Mutational analysis of a nanobody designed against a DUF2750 protein

The target is a DUF2750 domain-containing protein from Planctobacterium marinum, possibly a single domain of it. The site combines a loop, neighboring strands and a helical surface, with both hydrophobic and charged side chains. All structures and binding outcomes described here come from computation, not experiment.

Target sequence: MDKNIQDLLNQPAEQRYNYLINQVKQHQQIWILADDVGAVMFNSEQEDCIGIWPDEAMAQLWCTDDWDHCKPMPITIDKWLKDWIPGLEEDEVSILVMPDSNDEGVVVEPWELAERLK

Starting nanobody sequence: QVQLQESGGGLVQAGGSLRLSCTVSGRIDSDSALGWFRQAAGKGREFVAAMAVDSGSTYHTDSVKGRFTISKDSAKNTMYLQMNSLKPEDTAVYYCAHVSDEYMGYRFLSGINWGQGTQVTVSS

This is the structural model for those sequences.
């Protein structure tokens, strides 16, 4: 594991959320996991989520075991706000931000993330 | 927006074939997909097959692989679903669909422009 990535994952979930917001605004793209059928979803305590990451390397760490068939996919901020946010809201899918090694991170509603990215 | 109109549904015996058509009008972004979903009585809509607009790459759900083929005629702005070796479990309303981002629409039914649907009934 890259030392910079390890240091980020050791930060509290809220700090990782702030980091992601800054990186997404700076690079104008957000990373998810996808397979041949579409965006990969995670189920946690009856809540459907997709994961988001600030870069490819962070997302790639999750492509193991049950998810070894997935790949990181970038989405531009314009497409995220135009297409993904409305779709996720309609399907009641939450967003899991930069989960750590314990699969923990901030869970936000799509509209909340959209407000932070404006 | 994109307008979609299906045709070609009907009653067919098991083992038979049908070809569904979907006429597409309106502007379609190159990073989108066209596809087919179906809804059996008492169930939700499920993905059947899709084609990426730009690359022409296709994907079929496992239960229809080898039996159903998605194709298009760009000159007529028409997409087809050739359904062979039909089984009673294929009975459903079939919907043509446009998905604005091919990676999202296959798992999320929102953000999809739907046609009116066409009934396919397969008798034993």

Residues are numbered sequentially along each chain, without an antibody numbering scheme. Each mutant is compared with the parent sequence, meaning the best design up to that point. All mutations are in the binder and, unless noted, in its CDR3 loop.

The first mutation is Arg107→Tyr. The arginine forms a salt bridge with target Asp35, rests against Val37 and Ala39, and hydrogen-bonds to the Ala39 backbone. The predicted result is a setback. The mutant cannot be placed reliably on the target, plausibly because tyrosine has no positive charge to pair with the aspartate.

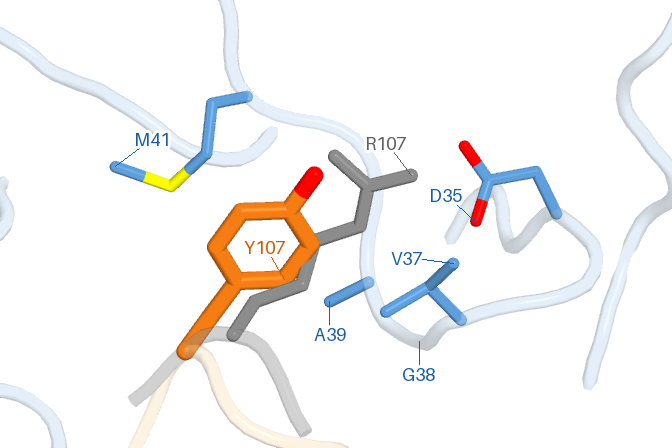
Arg107→Tyr near target Asp35, Val37 and Ala39, with the old side chain in gray, the new one in orange and target residues in blue. The close-ups each come from a single predicted structure, whose polar contacts are dashed; only those that persist from model to model count as bonds in the text.

Phe108→Pro replaces a ring nestled among target Ala39, Met41, Leu88 and Val93. Its computed effect on binding is unfavorable, and no dependable binding geometry emerges. Proline would cover little of this hydrophobic patch and may also distort the loop backbone.

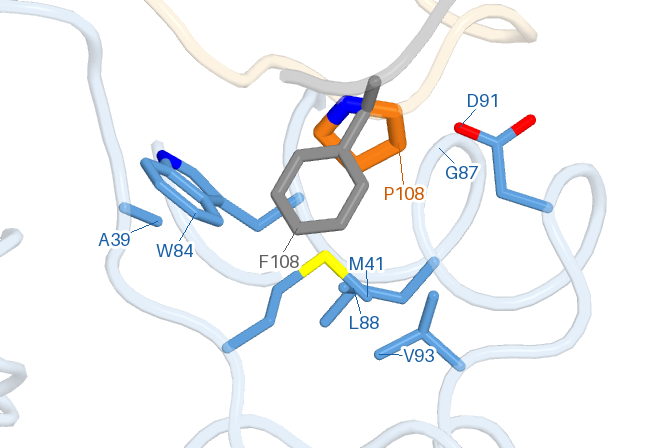
Phe108→Pro, overlaid on the parent's pose, with target Ala39, Met41, Leu88 and Val93.

Ser110→Val alters a residue that lies against target Glu90 and hydrogen-bonds to Asp91 and the Gly87 backbone. The mutant shows reduced predicted binding, and its position on the target is uncertain. Valine has no hydroxyl and probably suits this acidic edge poorly.

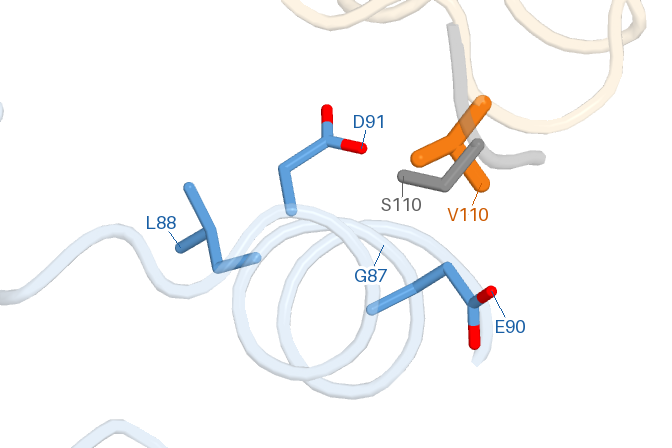
Ser110→Val beside target Gly87, Glu90 and Asp91.

Ser100→Asp is combined with Tyr106→Gln. The serine only grazes target Asp83, while the tyrosine leans on Val37. With both in place, the binder is predicted to underperform the parent sequence, and its contacts are unresolved. Repulsion between the aspartates or loss of the ring could be responsible, but the two cannot be separated.

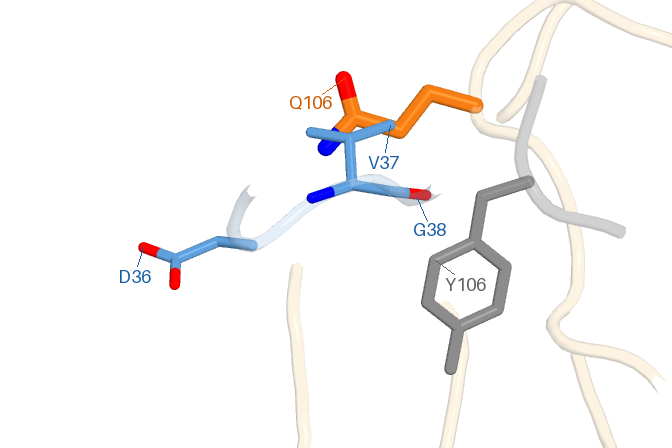
Tyr106→Gln, overlaid on the parent's pose, with target Asp36, Val37 and Gly38.

Arg107→Gln returns to the partner of target Asp35. This is a predicted setback, with no well-defined complex. Glutamine can donate hydrogen bonds but, like tyrosine, is neutral, which suggests that the position needs arginine's charge, its reach or both.

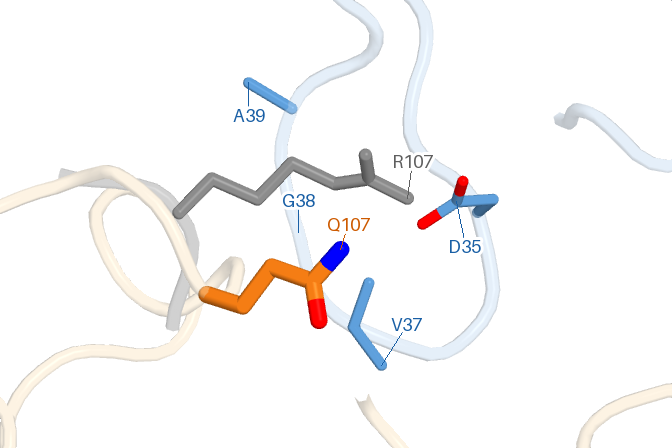
Arg107→Gln near target Asp35, Val37 and Ala39.

Ser110→Arg puts a positive charge where the serine meets target Gly87, Glu90 and Asp91. The modelled effect is unfavorable, and the mutant has no trustworthy placement. Despite the acidic neighbors, arginine does not substitute for serine. Together with the valine result, this points to a preference for a small polar residue.

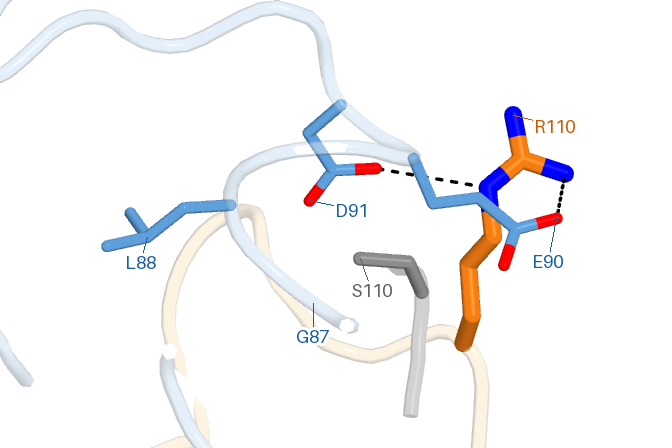
Ser110→Arg beside target Gly87, Glu90 and Asp91.

Tyr103→Ile is paired with Leu109→Ser. The tyrosine contacts target Met73 and Trp84 and makes a main-chain hydrogen bond with Ala39, while the leucine bonds to Asp91 through its backbone. The double mutant shows improved predicted binding and becomes the parent sequence. Ile103 retains the tyrosine's contacts and also reaches Ile75, and Ser109 adds a side-chain hydrogen bond to Asp91. Elsewhere in the binder, Met104 gains a backbone bond with target Ala39 and Ser110 loses its bond to Asp91. An aliphatic group seems suited to the hydrophobic surface and a hydroxyl to the carboxylate, but neither mutation can be credited alone.

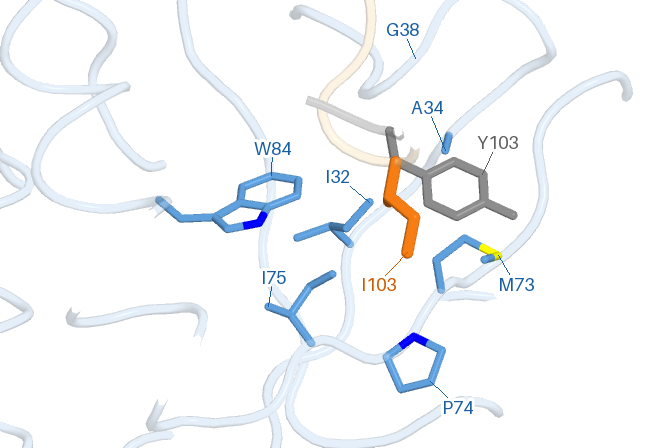
Tyr103→Ile with target Met73, Ile75 and Trp84.

Gly105→Leu is introduced with Phe108→Gly. The glycine lightly brushes target Val37 and Gly38, and the phenylalanine now contacts Ala39, Met41, Ile50, Leu88, Asp91 and Val93. With this pair, the binder is predicted to fall far short of the parent sequence, and no reliable complex forms in the model. Removing the ring would leave the hydrophobic patch uncovered, and leucine may crowd the target loop. Either could explain the loss.

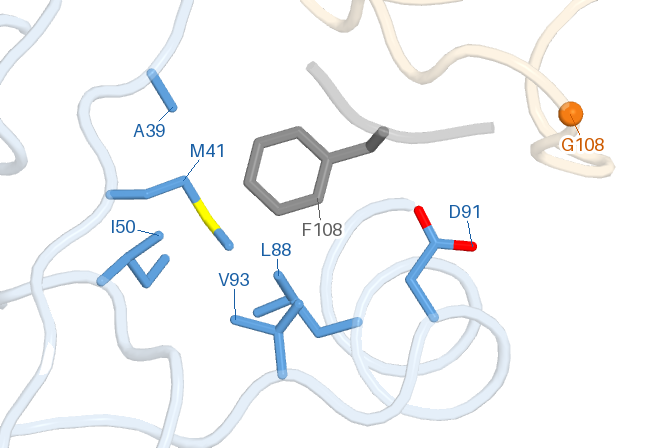
Phe108→Gly, overlaid on the parent's pose, with target Ala39, Met41, Ile50, Leu88, Asp91 and Val93.

Met104→Phe changes a residue that lies on target Trp84 and pairs with the Ala39 backbone. The prediction is a large setback, leaving the binding mode undetermined. The rigid phenyl ring may fit less well than flexible methionine, although there are no dependable contacts to confirm this.

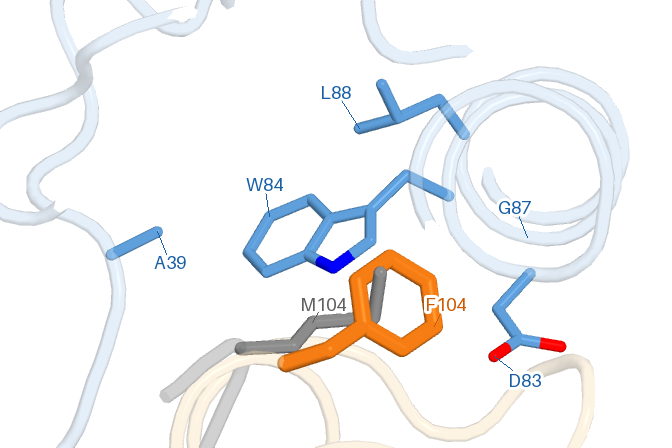
Met104→Phe near target Ala39, Trp84 and Leu88.

Glu102→Lys, at a position without persistent target contact, is next combined with Met104→Phe, beside target Trp84. The computed effect is strongly unfavorable, again without a settled placement. Phe104 alone is enough for such a loss, so the charge reversal evidently offers no rescue.

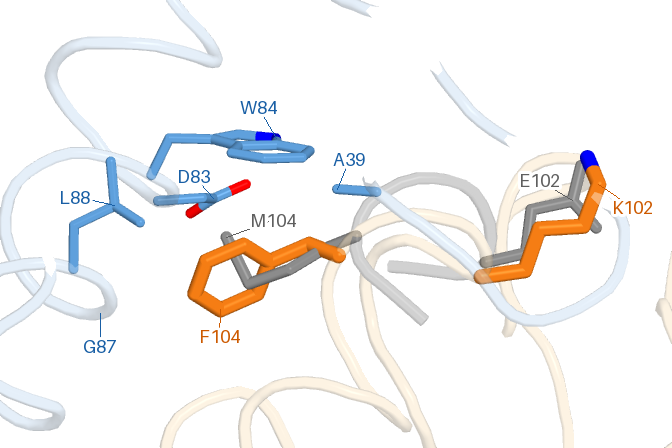
Met104→Phe in the mutant that also carries Glu102→Lys, with target Ala39, Asp83 and Trp84.

Asp29→Ser, in CDR1, removes a charge that has no stable partner on the target, and Met104→Phe again replaces the methionine on target Trp84. This mutant shows greatly reduced predicted binding and cannot be positioned with confidence. The shared phenylalanine is the likely cause, so little is learned about position 29.

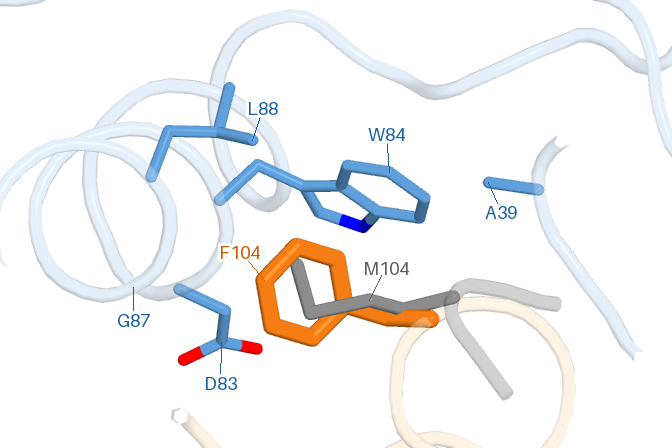
Met104→Phe in the mutant that also carries Asp29→Ser, with target Trp84, Gly87 and Leu88.

Gly105→Asp adds a side chain where the binder skims target Val37 and Gly38. With it in place, the binder is expected to perform far worse than the parent sequence, and its orientation is unresolved. Space may be too tight, or the loop may need backbone angles that favor glycine. Both explanations also fit the earlier mutant containing Leu105.

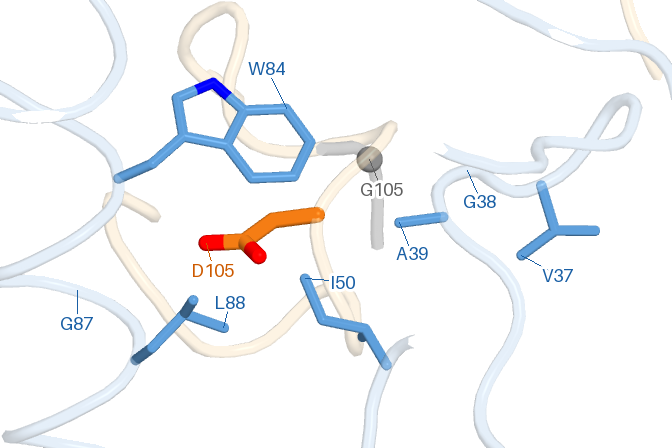
Gly105→Asp, overlaid on the parent's pose, with target Val37, Gly38, Ala39 and Leu88.

Ile103→Val shortens the side chain touching target Met73, Ile75 and Trp84. The change is predicted to be about neutral, and the parent sequence is retained. Valine keeps the backbone bond with Ala39 and the contacts with Met73 and Trp84 but no longer reaches Ile75, which therefore seems to contribute little.

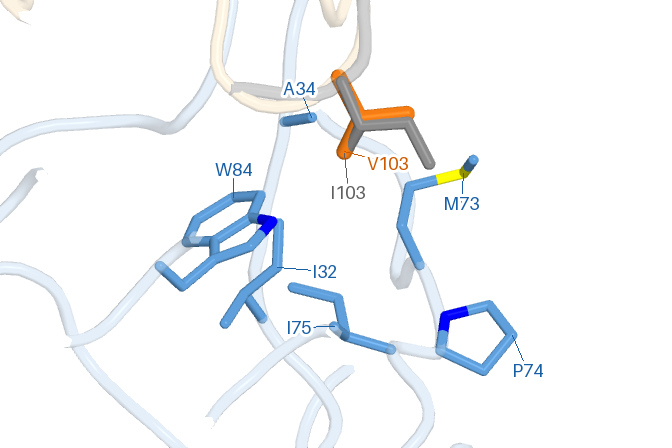
Ile103→Val with target Met73, Ile75 and Trp84.

Tyr106→Phe removes the hydroxyl from a residue that rests on target Val37 and now also pairs with its backbone. The computed effect is strongly favorable, and this mutant becomes the parent sequence. Phe106 keeps the backbone bond but loses the packing against Val37. Binder Ser110 regains its bond to target Asp91 and loses that to Gly87, Ser109 loses its side-chain bond to Asp91, and Asp101 no longer rests on Trp84. These shifts do not explain so large a gain. The less polar ring may simply help the loop adopt its bound shape.

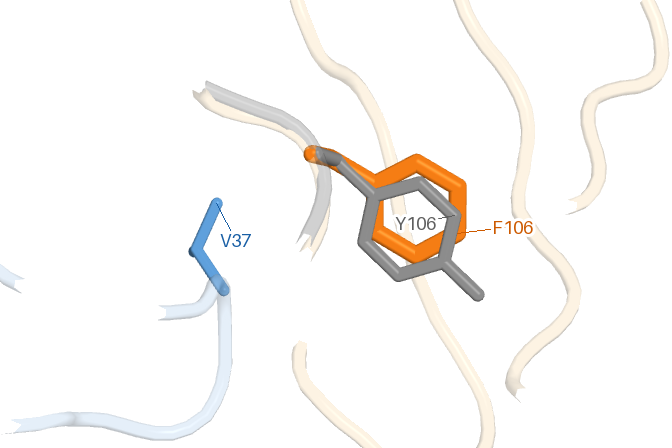
Tyr106→Phe beside target Val37.

Met104→Trp enlarges the residue that contacts target Trp84 and the Ala39 backbone. The mutant shows improved predicted binding and is carried forward. Trp104 preserves both interactions and extends to Gly87 and Leu88. Binder Ser109 recovers its side-chain bond to target Asp91, while Ile103 loses contact with Ile75 and Phe108 with Asp91. The indole probably covers the helical surface more fully. Since phenylalanine fared badly, aromatic character alone is not the explanation, although that mutation was made before Phe106 was present.

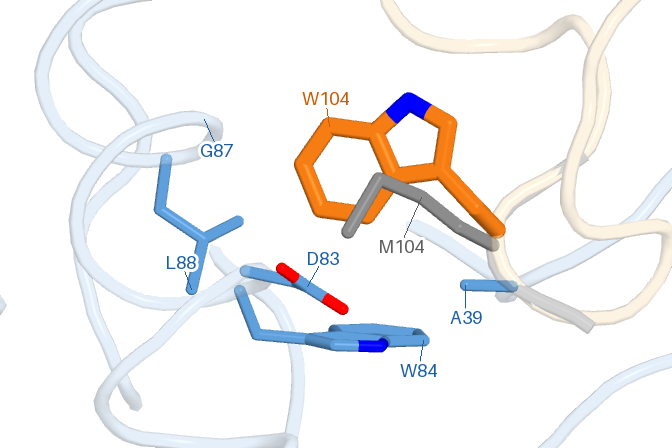
Met104→Trp with target Ala39, Trp84, Gly87 and Leu88.

Ile103→Tyr is combined with Trp104→Tyr. The isoleucine touches target Met73 and Trp84, the tryptophan covers Trp84, Gly87 and Leu88, and both pair with the Ala39 backbone. With the two tyrosines, the binder is predicted to fall well below the parent sequence. Both retain those contacts, Tyr103 adds Ile75, and Tyr104 adds hydrogen bonds to Asp91 and the Gly87 and Leu88 backbones. Binder Phe108 loses target Leu88 but touches Asp91, while Asp101 gains Trp84 and Arg107 gains Met41. The added contacts thus bring no net predicted benefit. Burying a hydroxyl or disturbing Phe108 may be costly, but neither mutation is isolated.

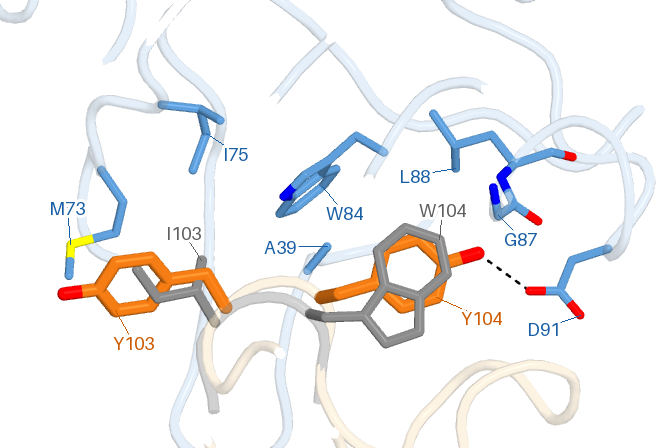
Ile103→Tyr and Trp104→Tyr with target Ala39, Met73, Ile75, Trp84, Gly87, Leu88 and Asp91.

The best design overall carries Tyr103→Ile, Met104→Trp, Tyr106→Phe and Leu109→Ser. Its interface is modelled with confidence, and it is predicted to bind far better than the starting nanobody.

Final sequence: QVQLQESGGGLVQAGGSLRLSCTVSGRIDSDSALGWFRQAAGKGREFVAAMAVDSGSTYHTDSVKGRFTISKDSAKNTMYLQMNSLKPEDTAVYYCAHVSDEIWGFRFSSGINWGQGTQVTVSS

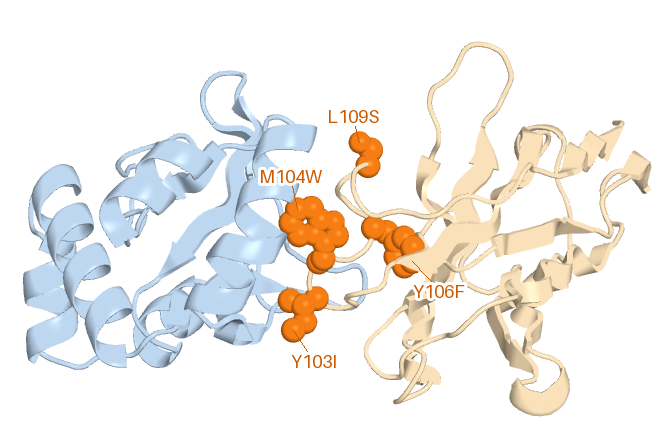
The final complex, with the target in pale blue, the binder in pale orange and side chains that differ from the start as orange spheres.

The predictions favor a CDR3 that pairs its backbone with the target loop, through binder positions 103 and 104 at Ala39 and position 106 at Val37, while covering the adjacent hydrophobic surface. This calls for isoleucine or valine at 103 against target Met73 and Trp84, tryptophan at 104 across Trp84, Gly87 and Leu88, glycine at 105, and phenylalanine at 106. Phe108 should remain among target Ala39, Met41, Ile50, Leu88 and Val93. Around this core, the models favor Arg107 opposite target Asp35 and serines at 109 and 110 beside Asp91. Binder Asp101 also pairs with target Lys79, and framework Phe47 and CDR2 Tyr59 contact Val37, although these positions are untested. The predictions argue against neutralizing Arg107, removing the ring at 108, adding a side chain at 105, enlarging Ser110, or treating phenylalanine or tyrosine as equivalent to tryptophan at 104.